The binder covered a face of β-strands on a DUF4279 domain-containing protein from an unclassified Microbacterium, where hydrophobic and small polar side chains lay beside an acidic loop. All structures here were computed, and each outcome reflects a prediction rather than a measurement.

Target: MTPARSVPLYDDDEGHVILSVTVFGQDEVPGLDALTEHREADGVRYDIESSSFDETDAGARADKLNDAILERVALLGPAAEALHRADVWVRFFVTLPRGAETLRADTVRALADVNATLWIDA

Starting binder, an 86-residue helical miniprotein: MSDELVEELVRRVIEAIPSLSNDELEVVAEAAVRELYESVGNPRRKRAYLRLLKHLRHAFASRGPGPEEVRKFLEKYREVRRRVAQ

Predicted complex (target, then binder):
Amino acid sequence: MTPARSVPLYDDDEGHVILSVTVFGQDEVPGLDALTEHREADGVRYDIESSSFDETDAGARADKLNDAILERVALLGPAAEALHRADVWVRFFVTLPRGAETLRADTVRALADVNATLWIDA
Amino acid sequence: MSDELVEELVRRVIEAIPSLSNDELEVVAEAAVRELYESVGNPRRKRAYLRLLKHLRHAFASRGPGPEEVRKFLEKYREVRRRVAQ
């Protein structure tokens, strides 16, 4: 199936950003009350519903993204110790417009504090 | 269908994505690609369908790997760490 290859998908002059957060565990993870829990056959998944925004100014876009990440890290704060367990996976996933994007040092530190993997789709 | 109605439809579909199964997402994605191709000459519709496809791609990727794949990855990672720490 190849219909997508006949149409350009890169016409994004609106600076659109999508952010989602998912935590996977073999068992329930304490402290994730702020997230939506889904029981699955082989574990538990917790989600923060994806959010998005448009911002064409690179500096403002970076500010909005970094602040949004920090807000989500704060929601994970009650679970921070448990998130470092070997049977837990924390995923922050960002869809970005083409070009460079800035992650501030405080944001990188915050992601590490909750043991997050950052996936980037650009 | 008017351009305004297409934009509203796309917004509602994006809002519904969290409740869609992977099979349903695939159907919506195929339709969105078709509509995008048919909208090349209409900048408003093209923008709307590109926006929808970005959200669909994000949703597909955010759902994989599943819990079992995550478990397998974590076990492999822990094994590597133990070997390197020796």

Binder helix 3 crossed the strands, setting H58 among target I18, S20, F93 and T95, while helix 4 leaned on target W89. Each mutant was made from, and compared with, the best design so far. All substitutions were in the binder.

The first mutant, K54L+H55F+S62V, altered helix 3, where K54 grazed target I18, H55 hydrogen-bonded to target H16, and S62 shared a backbone hydrogen bond with target R91. Predicted affinity fell sharply. No reliable binding mode emerged, perhaps because the hydrophobic replacements removed useful polar groups.

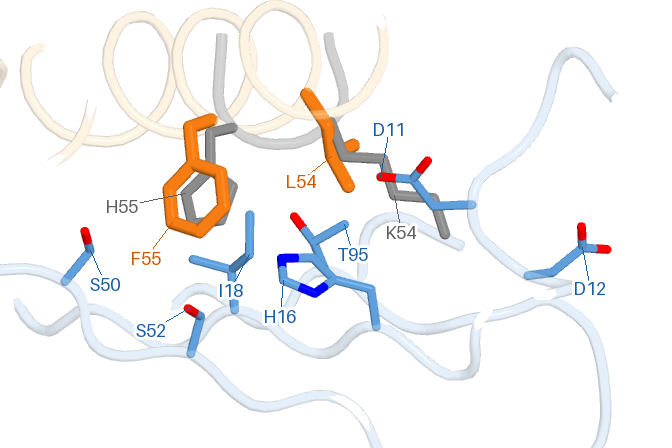
K54L+H55F near target H16 and I18, with old side chains gray, new ones orange and target residues blue. Here and below, any dashes link polar atoms that lie close in one sampled model; a bond that most other predictions lack is treated as absent in the text.

In L36F+K54R+F73N, L36 on helix 2 had lacked a steady partner, K54 had brushed target I18, and F73 on helix 4 had rested on target W89. Predicted affinity was essentially unchanged, and the starting design stayed. In a shifted pose, F36 met target V7 and R54 formed a salt bridge with target D12, possibly offsetting the packing lost at position 73.

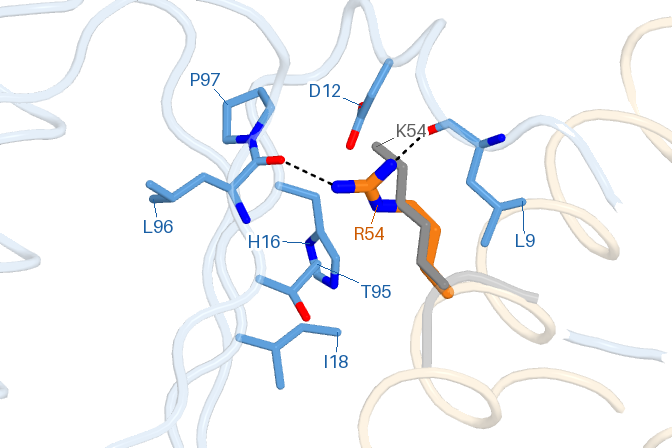
K54R near target L9, D12 and I18.

K54Y+H55S replaced the lysine beside target I18 and the histidine bonded to target H16. This mutant scored far below the starting design and could not be placed with confidence. Serine was probably too short to stand in for histidine, though the tyrosine may also have contributed.

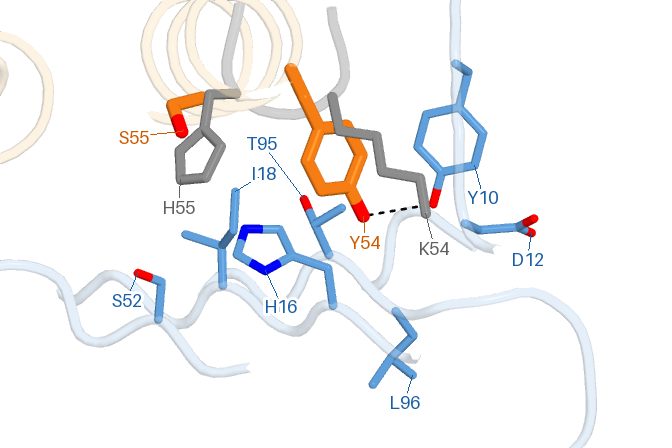
K54Y+H55S near target H16 and I18.

K46D+V70L changed a helix 3 lysine skimming target P8 and a helix 4 valine lying against target W89. Predicted affinity decreased. The binder moved, leaving D46 only just touching target V7 and L70 without a steady partner, so the longer side chain brought no extra packing.

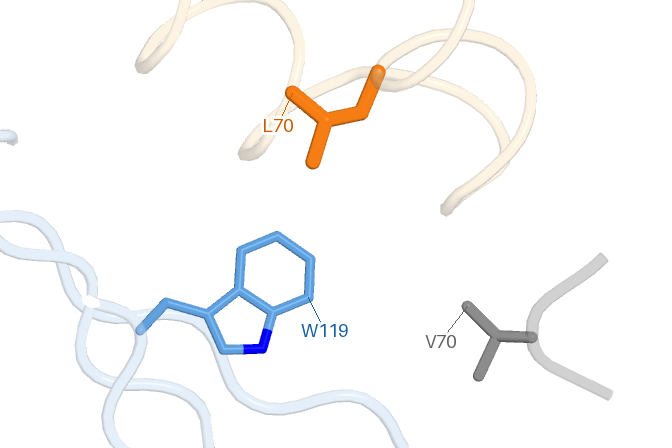
V70L near target W119, with the old binder laid onto the new pose.

K46Y+H55Y+G66F put aromatic rings at the lysine near target P8, the histidine on target H16 and I18, and an unengaged loop glycine. It underperformed in silico. In a shifted pose, Y46 met target V7 and Y55 hydrogen-bonded to target H16 and S52, apparent gains that did not explain the decline.

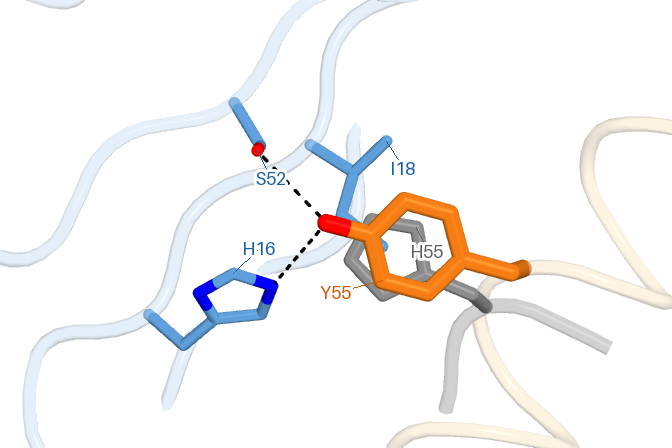
H55Y near target H16, I18 and S52.

V70G+A85S removed the valine side chain on target W89 and changed a free alanine near the binder's C terminus. Predicted affinity rose, and both substitutions were carried forward. S85 gained a backbone hydrogen bond with target R5, and binder Y37, P65 and R81 met target R5, F24 and L9, respectively. Losing the valine may have allowed this new pose, but neither substitution was tested alone.

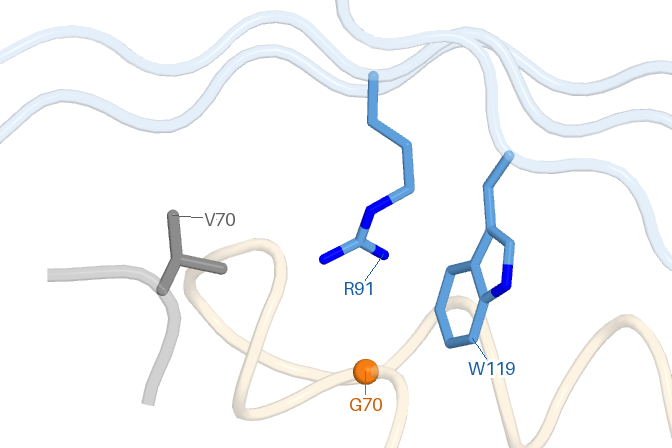
V70G near target R91 and W119, with the old binder laid onto the new pose.

H55W+R81V exchanged the histidine bonded to target H16 and the helix 4 arginine against target L9. The mutant scored below the best design so far. V81 kept its contact, and W55 spread over target I18 and S50 to S52 without the hydrogen bond, suggesting that a broader ring could not replace histidine's fit.

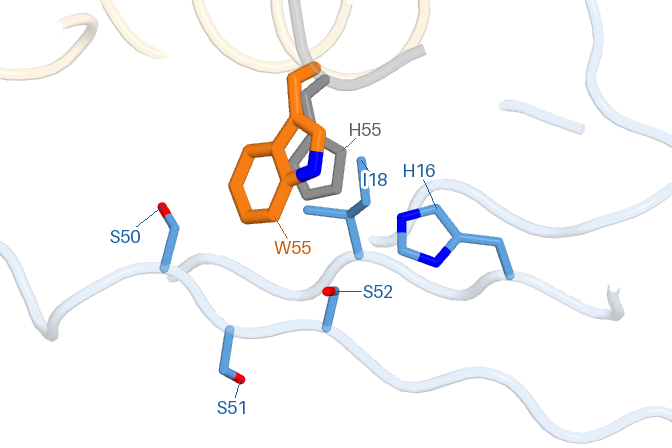
H55W near target H16, I18 and S50 to S52.

S62T+G66D involved a serine lightly touching target S20, F24, R91 and F93, and a loop glycine grazing target R91. Predicted affinity fell. T62 packed against target F93, but D66 formed no salt bridge, and the distant contacts of binder Y37 and S85 with target R5 disappeared, a possible source of the loss.

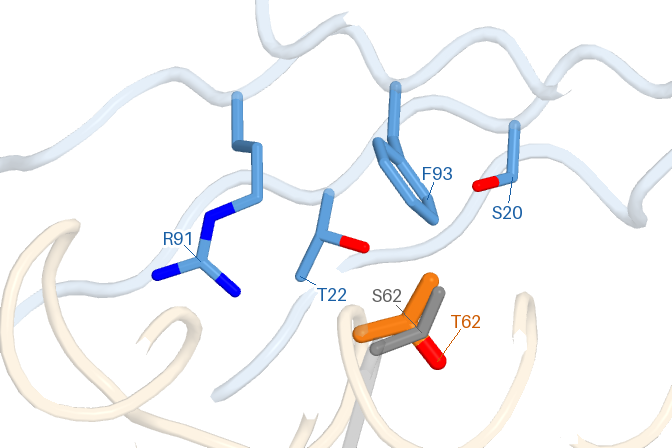
S62T near target S20, T22, R91 and F93.

H55Y+H58F replaced both helix 3 histidines, the first bonded to target H16 and the second to target S20 and T95. A large decrease in predicted affinity followed, with no dependable pose. Phenylalanine cannot hydrogen-bond to those target hydroxyls, a plausible cause, since an earlier mutant carrying H55Y had still docked.

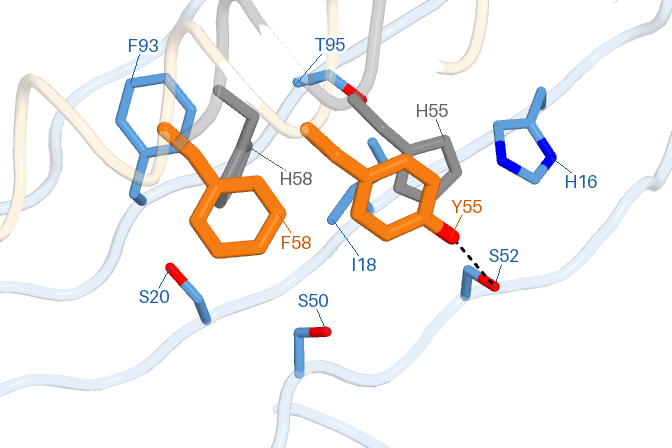
H55Y+H58F near target H16, S20, F93 and T95.

In R45A+K54H+R71Q, binder R45 on helix 3 and R71 on helix 4 had no steady partners, whereas K54 now lay against target H16, I18 and T95. The mutant underperformed in silico. H54 touched target Y10 instead, and binder S85 lost its bond to target R5. Lysine's flexible reach may have suited the strands better.

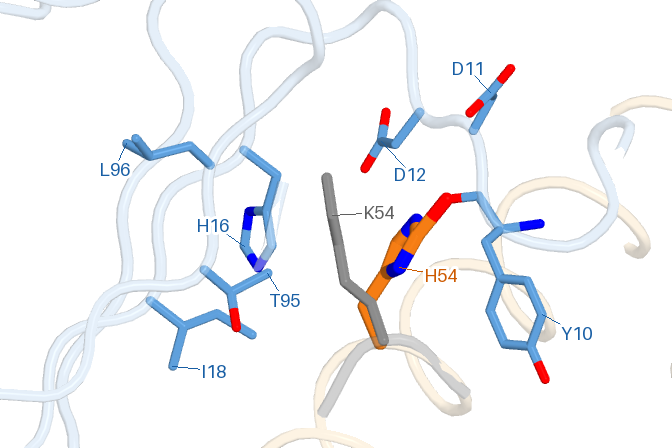
K54H near target Y10, H16, I18 and T95.

L36V+R57A+L74M altered a leucine on target V7, a helix 3 arginine paired with target D121, and a helix 4 leucine by then out of contact. Predicted affinity increased, making this the best design so far. V36 and A57 made no steady contacts, but in a shifted pose M74 lay on target F93 and D121, and binder R78 took over the salt bridge. The substitutions may together have let helix 4 settle onto the strands.

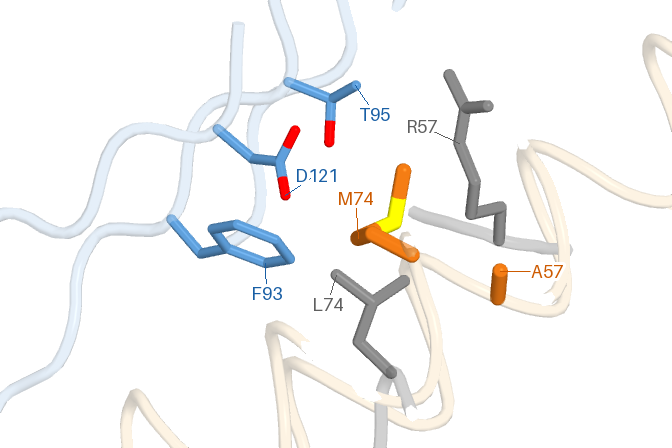
R57A+L74M near target F93, T95 and D121, with the old binder laid onto the new pose.

L50E+A61W+R71Q changed the unengaged L50 and R71, along with a helix 3 alanine nestled against target F93. Predicted affinity fell steeply. W61 reached target W119, but E50 sat near the like-charged target D11, and binder K54 lost its hold on target H16 and I18. Repulsion and crowding were both plausible causes.

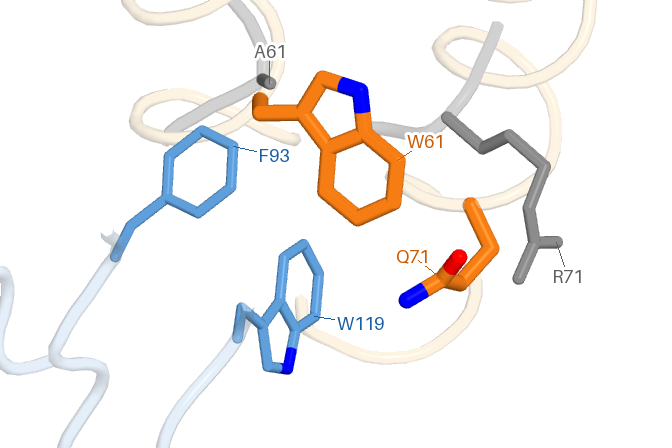
A61W+R71Q near target F93 and W119.

In K46R+S62F+M74L, K46 had been free, S62 had shared a backbone bond with target R91, and M74 had covered target F93 and D121. It scored far below the best design so far. R46 met target L9 and L74 kept methionine's partners, while F62 pressed on target S20 to T22 and F93. Backbone bonds from binder positions 62 and 64 to target R91 vanished, suggesting that the ring displaced the end of helix 3.

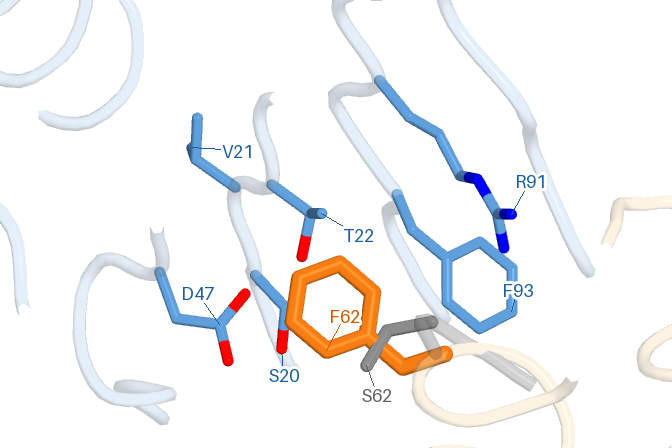
S62F near target S20, T22, R91 and F93.

L50M+R51D+R71Q combined changes at two unengaged positions with charge reversal of a helix 3 arginine paired with target E14 and D54. The mutant underperformed badly in silico. The pose shifted, M50 stayed free, Q71 brushed target W119, and D51 merely grazed target H16. The lost salt bridges were the likeliest cause.

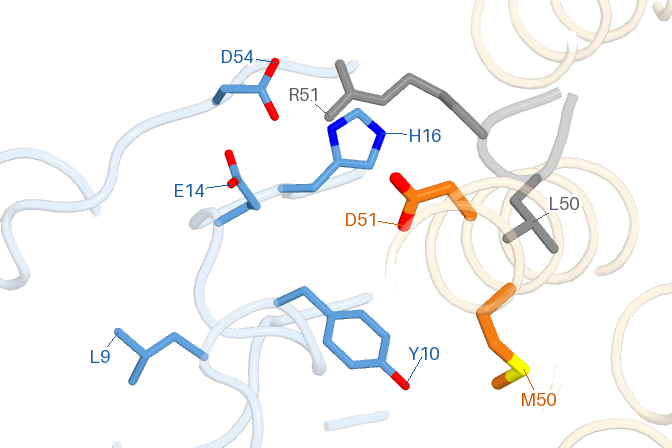
L50M+R51D near target E14, H16 and D54.

G64K+R71Q replaced a loop glycine sharing a backbone bond with target R91, and the unpartnered R71. It outperformed the best design so far in silico, and both substitutions were kept. K64 preserved the bond, Q71 lightly touched target W119, and binder P65 regained target F24. Since R71Q had also appeared in poorer mutants, a steadier loop without glycine was a plausible but unproven explanation.

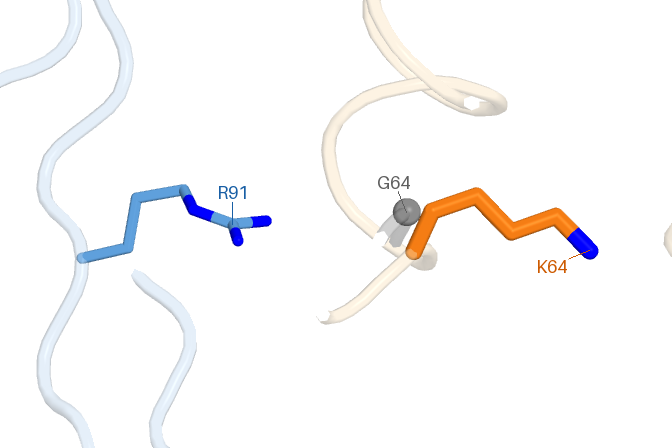
G64K near target R91.

R63M+P65A changed an arginine ending helix 3, which lay against target R45 despite their like charges, and the loop proline contacting target F24 and R91. Predicted affinity decreased greatly, and no trustworthy pose was found. Any relief of repulsion may have been outweighed by lost packing or loop rigidity.

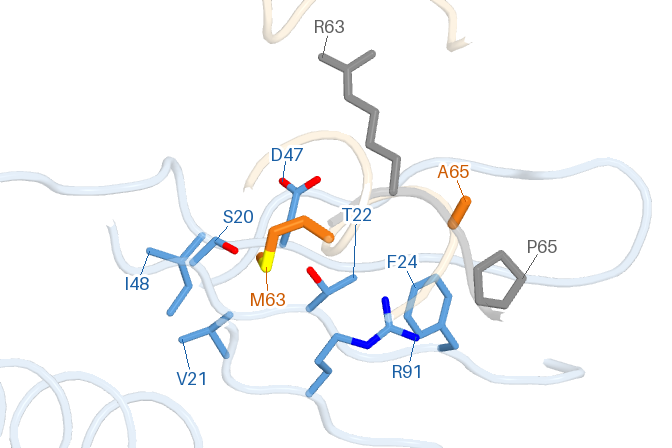
R63M+P65A near target F24 and R91, with the mutant laid onto the earlier design's pose.

P65V+R81H altered the same proline and the helix 4 arginine now paired with target D13. Predicted affinity fell. V65 touched target F24 and E40 but lacked the backbone bond to target R91, while H81 traded the salt bridge for a hydrogen bond to target D121. Either loss could have mattered.

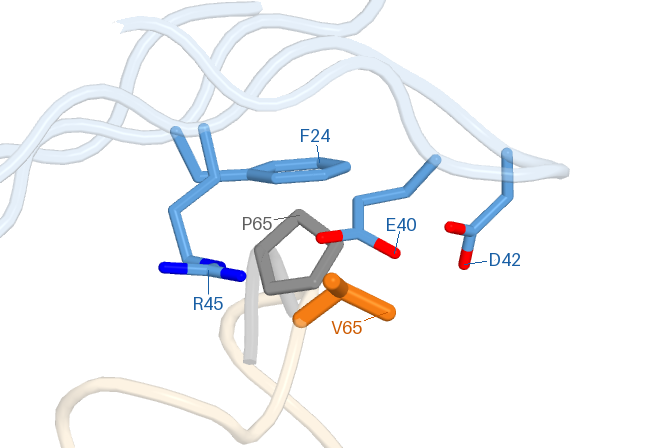
P65V near target F24 and E40, with the old binder laid onto the new pose.

R51W+K54R+M74P replaced the arginine paired with target D54, the lysine bonded to target D13 and H16, and the methionine on target F93 and D121. The mutant scored far below the best design so far. W51 met target V7 and H16, R54 target D13 and T95, and P74 target F93, but both salt bridges were gone, and the shifted binder lost loop bonds to target R91. Proline may also have distorted helix 4.

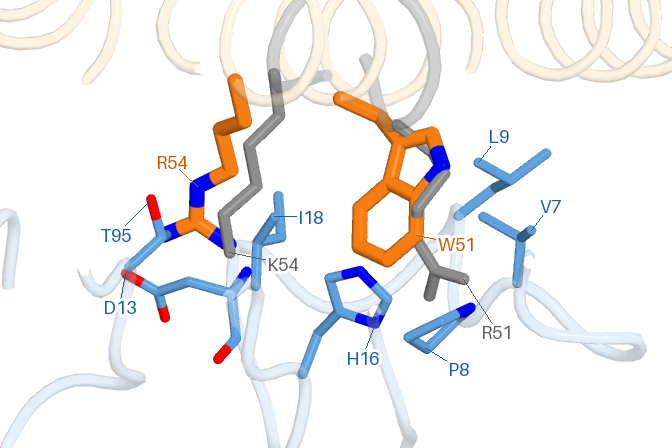
R51W+K54R near target V7, D13, H16 and T95.

The best design overall came from the G64K+R71Q mutant. It carried L36V+R57A+G64K+V70G+R71Q+L74M+A85S, had a confidently modelled interface, and stood far above the start in predicted affinity.

Final binder: MSDELVEELVRRVIEAIPSLSNDELEVVAEAAVREVYESVGNPRRKRAYLRLLKHLAHAFASRKPGPEEGQKFMEKYREVRRRVSQ

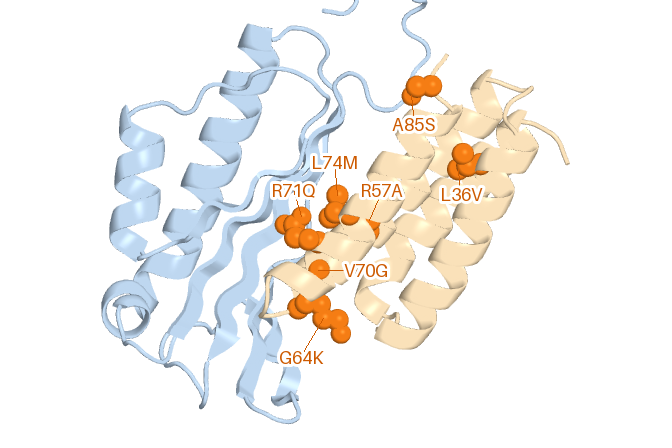
The final complex, with the target pale blue, the binder pale orange and side chains that differ from the start as orange spheres.

The predictions favored a binder anchored by histidines on helix 3, able both to pack and to hydrogen-bond: H58 among target I18, S20, F93 and T95, and H55 against target H16 and I18. Long, positive side chains suited the surrounding acids, with binder R51 facing target D54, binder K54 and R81 facing target D13, and binder R78 facing target D121. Also favored were small residues at binder positions 61 and 62, a flexible hydrophobic residue at 74 over target F93, and a loop that set binder P65 on target F24 while offering its backbone to target R91.

Because substitutions came in groups, these individual preferences remained inferences. On that evidence, the predictions argued against replacing the histidines or the loop proline, enlarging binder positions 61 and 62, placing acids at 50 or 51, and putting proline in the middle of helix 4. Extra aromatic contact repeatedly accompanied lower predicted affinity when hydrogen bonds or salt bridges were lost with it.